# Mutating a helical minibinder against a DUF892 family protein

An arginine, long-armed and positively charged, projects from one helix of the binding site on this DUF892 family protein from Micrococcaceae. The rest of the site mixes acidic and polar side chains with leucines, valines and glycines.

Target sequence: MPHNTIDQMTLHRYLGEHLLGSESGLNHFKAAHHTWAGTAYADRFESLHRQVKDDQADLKRIMDRLGCRQRPLARLLAPVAKLAGHANPFNPLRMRKLAAAQVQLDVLTGLLNAKLRMWQTLLLMLPHDPRLDQALLQDLSHRAESQISQLKALSDETWPERFAPQEHENQEERRR

Starting binder, 65 residues: DNDDDEVYLAQVRFFLRQAVNDLEEVKKSGDPNSDESKKLLKQAISFLRVAVIMLRDFLEAKKKQ

A model of the two together, with the target as the first chain:
């Protein structure tokens, strides 16, 4: 183990990559809110989006305390907005959205696990860098674990909606 | 807009790196058939799916230019 020395270039790159990933994560949680809009699950997905946004703000504060140079936010946001894929002039069939929703939930779970891994990595660095705040990192880790549990519950609860039979006639009449 | 392209592709590399990290954890466990390893493999597949979608969207956007 190094004698209280962390390679600063490697650390800054690691956190910068996670900041980029967090921007993709926010867009994916926003997409999930749109997927489940108008359902009983909408507020829970919106709450997760807000929680992940708060976590990103804490990451930016941690990076600032560590002297990490952050790219301008406008450059980070522009290509990710196109990634979200929300500009569709057609209302897709519910069956296709349900299949996309499962992939969406799996990706969100992975992103939360990657974030938890980052917090845990920073916690291992506590003895080596006094700029790291132990209480904040422990709280962020617990928040990530809670978010993973909330998303698992949403995944378990939404499967009947994802496999629900025969709403085709109502959807066709509403679209007329 | 080479800078925007590089930021976009850096995000693709982030997802690929997380997939590799998951595979390395499976290797360290020594048991690719454990419940924990199967979860990591499924997560890695999800990251790869995002990376493929992002690359296809990037190529499609370039065809329209």
């Amino acid at each position: 183990m190094p004698h209280n020395t962390i390679d600063q270039m490697t650390l800054h790159r690691y956190l910068g990559e996670h900041l980029l990933g967090s921007e993709s994560g926010l867009n994916h949680f926003k997409a999930a809110h749109h997927t489940w809009a108008g359902t009983a699950y909408a507020d829970r997905f919106e709450s997760l989006h807000r929680q992940v946004k708060d976590d990103q703000a804490d990451l930016k504060r941690i990076m600032d305390r560590l002297g990490c140079r952050q790219r301008p936010l406008a450059r980070l946001l522009a290509p990710v907005a196109k990634l979200a894929g929300h500009a569709n002039p057609f209302n897709p069939l519910r069956m296709r959205k349900l299949a996309a929703a499962q992939v969406q939930l799996d990706v969100l779970t992975g992103l939360l696990n990657a974030k938890l891994r980052m917090w845990q990595t920073l916690l291992l660095m506590l003895p080596h860098d006094p700029r790291l705040d132990q209480a904040l990192l422990q709280d962020l880790s617990h928040r990530a674990e809670s978010q993973i549990s909330q998303l698992k519950a949403l995944s378990d609860e939404t499967w009947p909606e994802r496999f629900a039979p025969q709403e085709h006639e109502n959807q066709e009449e509403r679209r007329r | 807009d080479n800078d925007d392209d590089e930021v976009y592709l850096a995000q693709v590399r982030f997802f690929l790196r997380q997939a590799v990290n998951d595979l390395e954890e499976v290797k360290k466990s020594g048991d690719p058939n454990s419940d924990e390893s199967k979860k990591l493999l499924k997560q890695a597949i999800s990251f790869l799916r995002v990376a493929v979608i992002m690359l296809r969207d990037f190529l499609e956007a370039k065809k329209k230019q």

The arginine is target Arg117, met at the outset by Gln18 and Asp22 on the binder's first helix. The binder's second helix lies along the target from Asp106 to Asn113. All structures and effects on binding described here are computed, not measured. Each mutant is made from the current lead, initially the starting design, and compared with it.

1. Arginine in place of Tyr8, on the first helix, lowers predicted affinity. The tyrosine only grazes target Leu83, and the arginine finds no lasting partner. Binder Gln43 also stops packing against target Asn113, but these small changes do not clearly explain the fall.

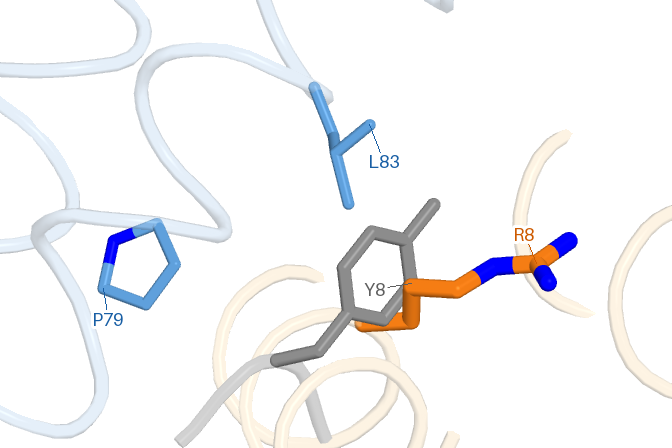
Arginine (orange) in place of Tyr8 (gray), with target Pro79 and Leu83 in blue. Only one of the repeated predictions is pictured each time, with dashes for its possible hydrogen bonds; the text follows the consensus of the predictions, so the two can differ.

2. With alanine in place of Val7 and asparagine in place of Asp22, predicted affinity falls sharply. In the lead, Val7 rests against target Leu76 and Pro79, while Asp22, farther along the first helix, forms a salt bridge with target Arg117. The mutant cannot be placed reliably on the target. Lost nonpolar surface, lost charge or both could be responsible.

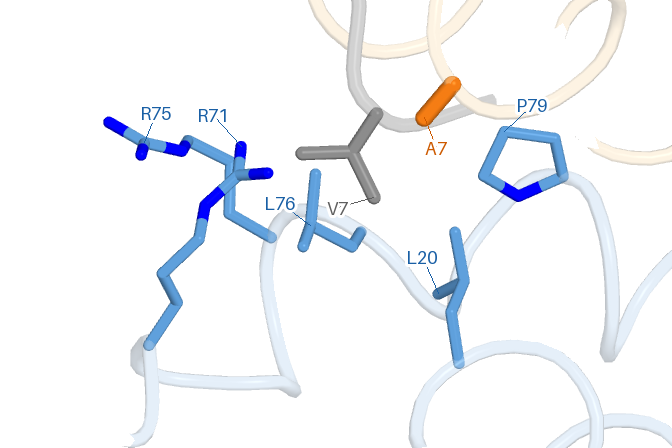
Alanine in place of Val7, with target Leu20, Leu76 and Pro79.

3. Tyrosine in place of Ser46, on the second helix, brings a large fall in predicted affinity. The serine sits against target Asp106, and the mutant has no dependable bound arrangement. An aromatic ring is probably too bulky where the two helices approach so closely.

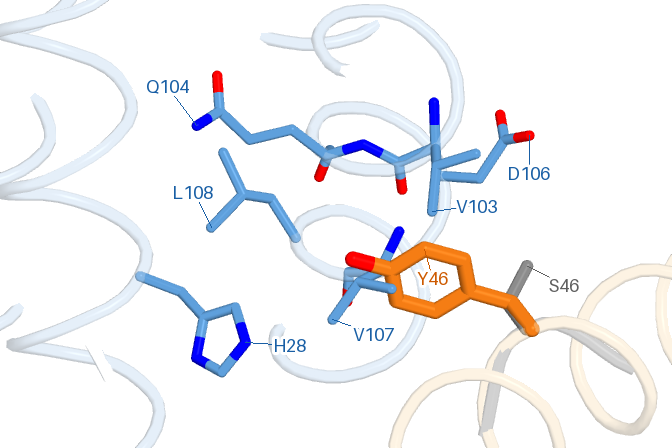
Tyrosine in place of Ser46, overlaid on the earlier design's pose, with target Val103, Asp106 and Val107.

4. With tryptophan in place of Met54, predicted affinity drops steeply. This second-helix methionine makes no persistent contact with the target, yet replacing it leaves the docking uncertain. No lost contact accounts for this, although a rigid indole may fit poorly where a flexible chain is tolerated.

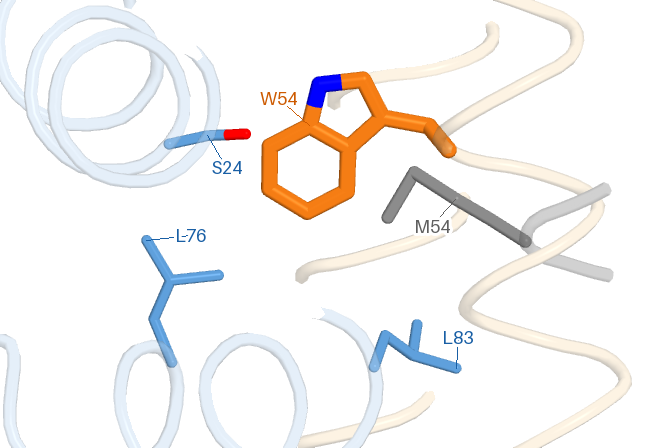
Tryptophan in place of Met54, with target Ser24, Leu76 and Leu83.

5. Tyrosine in place of Arg17, together with phenylalanine in place of Val50, lowers predicted affinity. The first mutation removes the charge that pairs with target Glu17, and the second enlarges a side chain already touching target Val107. The modelled complex is too uncertain to show new contacts, and neither mutation can be singled out.

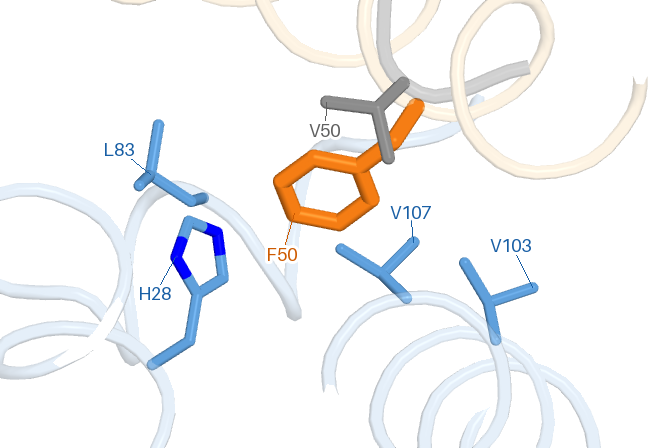
Phenylalanine in place of Val50, with target His28, Val103 and Val107.

6. Methionine in place of Gln11 and arginine in place of Gln43 send predicted affinity far down. Gln11 lies against target Leu20, while Gln43 covers target Gly110 and hydrogen-bonds to target Asn113. No convincing complex emerges for the mutant. A new positive charge near target Arg117 may be unfavorable, though losing the amide at position 11 could matter as much.

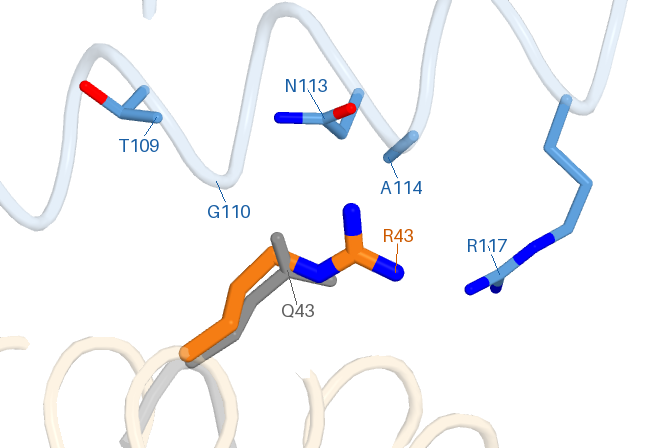
Arginine in place of Gln43, with target Gly110, Asn113 and Arg117.

7. This mutant has alanine in place of both Gln18 and Ser46, and its predicted affinity falls heavily. Gln18 touches target Ala114 and hydrogen-bonds to target Arg117, and Ser46 meets target Asp106. Trimming both to methyl groups strips a polar group from each helix, which may be why the binder's position becomes ill defined.

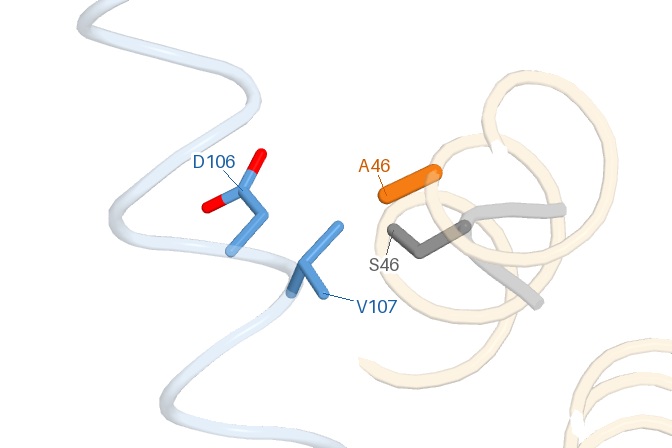
Alanine in place of Ser46, with target Asp106 and Val107.

8. Threonine in place of Ser46 raises predicted affinity. It keeps the contact with target Asp106 and also reaches target Val107, although binder Phe47 loses touch with target Leu111. Threonine retains the hydroxyl and adds a methyl group, apparently enough to fill a small gap without the bulk of tyrosine. This mutant becomes the current lead.

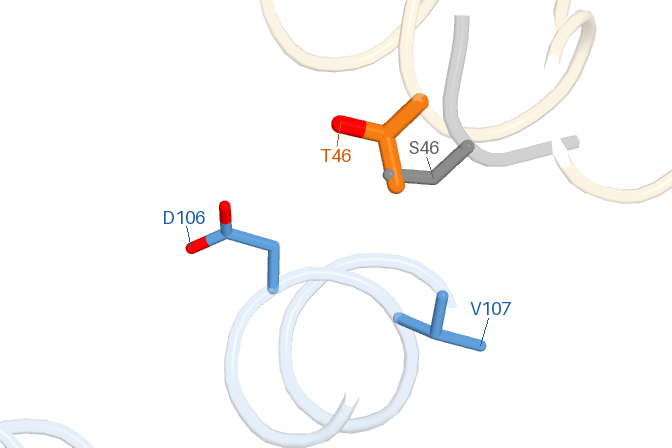
Threonine in place of Ser46, with target Asp106 and Val107.

9. With valine in place of Gln18 and alanine in place of Thr46, predicted affinity falls sharply. The lead uses these side chains against target Ala114 and against target Asp106 and Val107, respectively, and the mutant lacks a trustworthy placement. Both replacements shorten the binder's reach and remove hydrogen-bonding groups, so either could contribute.

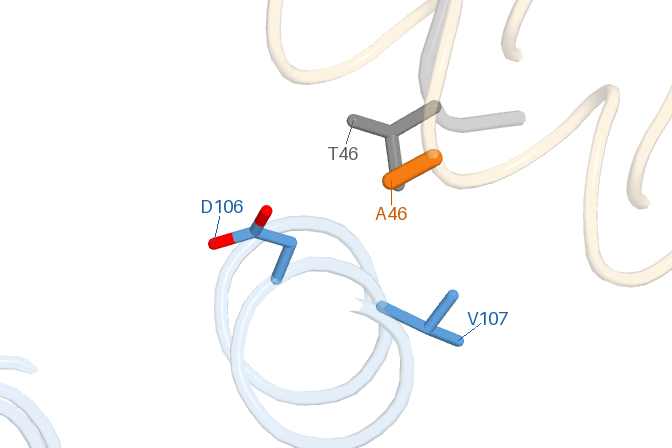
Alanine in place of Thr46, with target Asp106 and Val107.

10. Leucine in place of Phe47, on the second helix, causes a steep fall in predicted affinity. The phenyl ring lies over target Gly110, where the absence of a side chain exposes the helix backbone. With leucine the binding geometry is unresolved, suggesting that this patch needs a broad, flat partner and that hydrophobicity alone is insufficient.

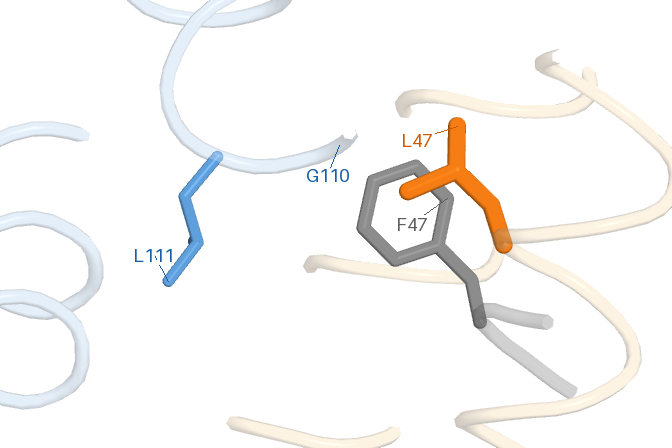
Leucine in place of Phe47, with target Gly110 and Leu111.

11. With glycine in place of Ala10, on the first helix, predicted affinity rises. Either residue only brushes target Leu20, but neighboring binder Gln11 now hydrogen-bonds to that leucine's backbone. Glycine usually costs helix stability, yet removing the methyl may let this helix settle more favorably against the target. The mutation joins Thr46 in the current lead.

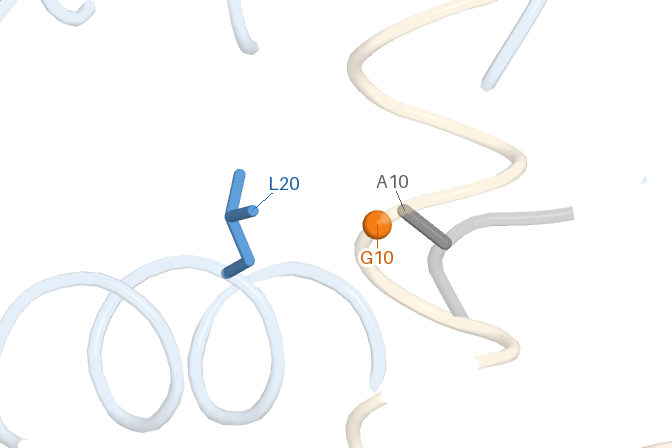
Glycine in place of Ala10, with target Leu20.

12. Leucine in place of Phe15 and glutamine in place of Arg17 greatly lower predicted affinity. Phe15 presses against target Ser24 and Leu111, whereas leucine scarcely reaches the latter. Glutamine loses the salt bridge to target Glu17 and finds no substitute, and the backbone hydrogen bond made by binder Gln11 disappears. New packing of binder Tyr8 on target Leu83, and of binder Phe47 on target Leu111, evidently does not compensate. Each mutation's share is unknown.

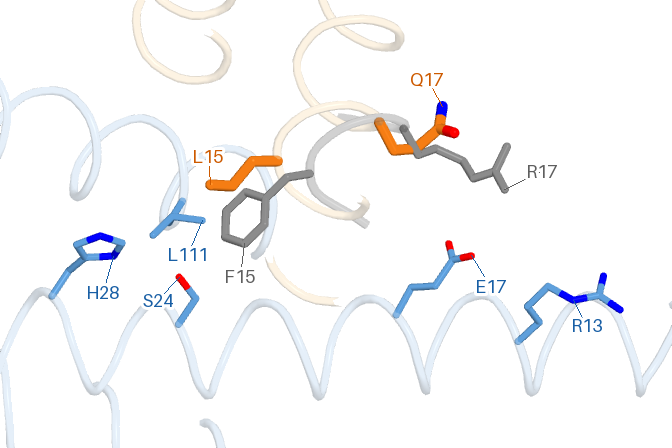
Leucine in place of Phe15 and glutamine in place of Arg17, with target Glu17, Ser24 and Leu111.

13. With asparagine in place of Asp22 as the only mutation, predicted affinity falls. The salt bridge to target Arg117 becomes a hydrogen bond, and binder Arg17 loses its packing against target Glu17. Because the amide is nearly the same size as the carboxylate, the result points to charge as the useful property here.

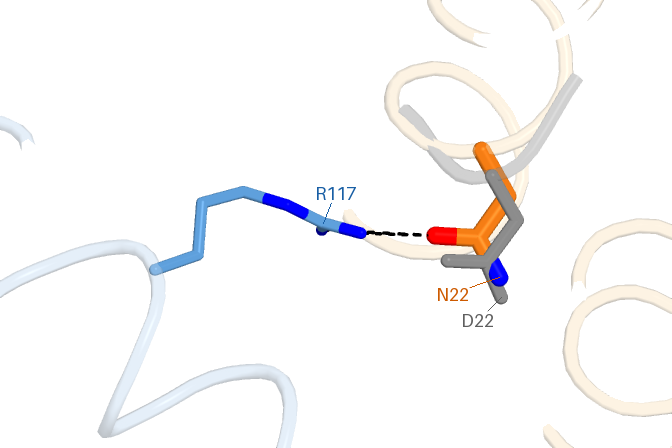
Asparagine in place of Asp22, with target Arg117.

14. Arginine in place of Tyr8, now alongside Gly10 and Thr46, leaves predicted affinity essentially unchanged. The tyrosine touches target Ala84 in this lead, and arginine again has no stable partner. The binder shifts, bringing its Val7 against target Leu20 and its Asn21 against target Arg117, which may offset the loss. Tyr8 is retained.

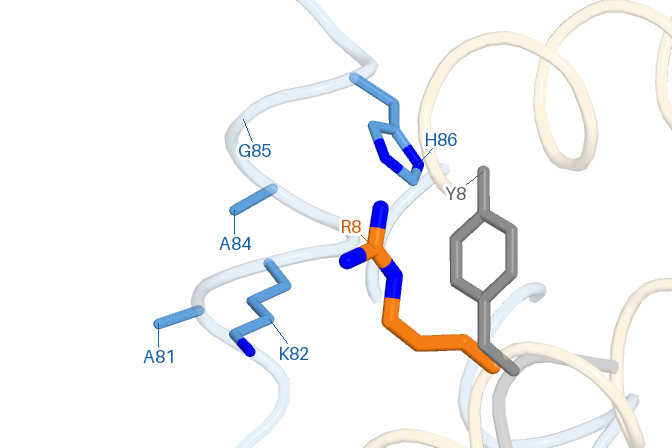
Arginine in place of Tyr8, with target Lys82, Ala84 and His86.

15. This mutant carries arginine in place of Glu6 and glutamate in place of Gln43, and predicted affinity falls a long way. Position 6 makes no regular target contact in either form. Glutamate preserves the packing on target Gly110 and the hydrogen bond to target Asn113, although the binder as a whole moves. The local contacts leave the fall unexplained.

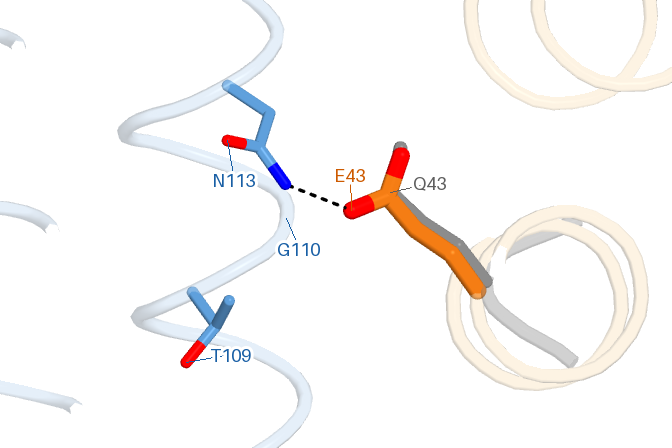
Glutamate in place of Gln43, with target Thr109, Gly110 and Asn113.

16. Alanine in place of Thr46, on its own, lowers predicted affinity. Alanine still meets target Asp106 but falls short of target Val107. Binder Gln11 loses its hydrogen bond to the target backbone, while binder Gln43 gains packing against target Asn113. Taken with serine and tyrosine, this suggests a space sized for a small, branched side chain.

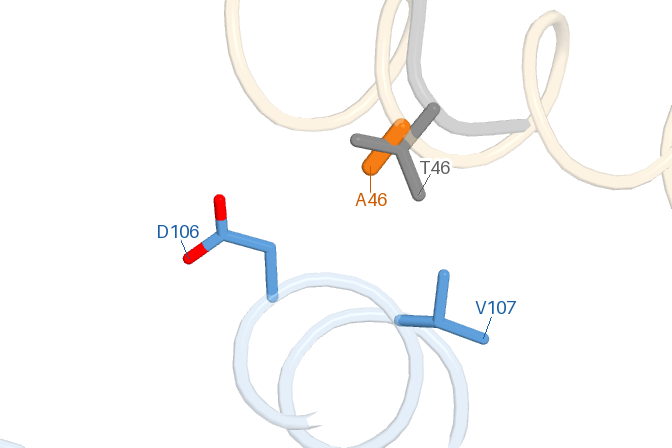
Alanine in place of Thr46, with target Asp106 and Val107.

17. With glycine in place of Asp4 and glutamate in place of Asn21, predicted affinity rises. Position 4 merely trades a glancing contact with target Val80 for one with target Leu76. Asn21 hardly reaches target Arg117, whereas the longer glutamate packs against it and forms a salt bridge. That ion pair is a plausible cause, but the mutations are not tested separately. Both pass into the current lead.

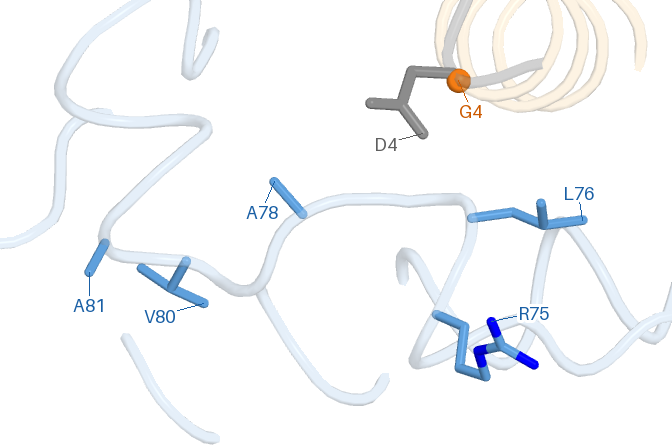
Glycine in place of Asp4, with target Leu76 and Val80.

18. Asparagine in place of Asp22, this time beside Glu21, makes predicted affinity fall sharply. The aspartate's salt bridge to target Arg117 is no longer possible, and the binder has no well-defined seat on the target. The neighboring glutamate apparently cannot stand in for it, and Asp22 stays.

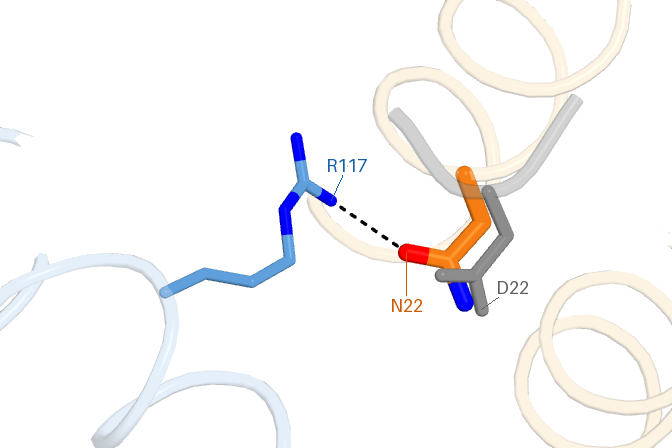
Asparagine in place of Asp22, with target Arg117.

The best design is mutant 17, which carries Gly4, Gly10, Glu21 and Thr46. Its predicted affinity is far above that of the starting design, and its interface is modelled with confidence.

Final sequence: DNDGDEVYLGQVRFFLRQAVEDLEEVKKSGDPNSDESKKLLKQAITFLRVAVIMLRDFLEAKKKQ

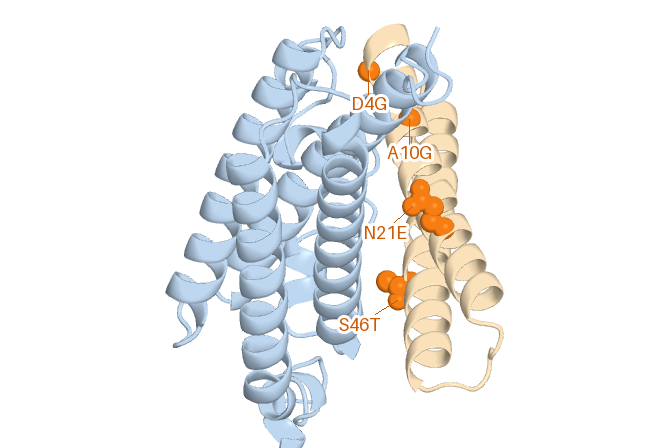
The whole final complex, with the target in pale blue, the binder in pale orange and side chains that differ from the start as orange spheres.

The predictions favor a binder that answers the target's charges from its first helix. Target Arg117 is best served by Asp22, accompanied by a second carboxylate from Glu21 and a hydrogen bond from Gln18, while binder Arg17 pairs with target Glu17. On the same helix, Phe14 covers target Glu17, His18 and Gly21, Phe15 meets target Ser24 and Leu111, and Val7 rests on target Leu76 and Leu77. Glycine is preferred to alanine at position 10, next to the Gln11 amide that bonds to the target backbone. Phe14 is never varied, and positions 7, 11, 15, 17, 18 and 21 change only in double mutants, so their individual needs are less certain.

On the second helix, the predictions favor close fit: a flat aromatic ring at position 47 over target Gly110, and a small, branched threonine at 46 against target Asp106 and Val107. Binder Gln43 and Val50 flank these, with Ile53 and Asp57 reaching a target loop. The changes to avoid are neutralizing Asp22, exchanging Phe47 for leucine, trimming Thr46 to alanine, and introducing a large aromatic side chain at position 46 or 54.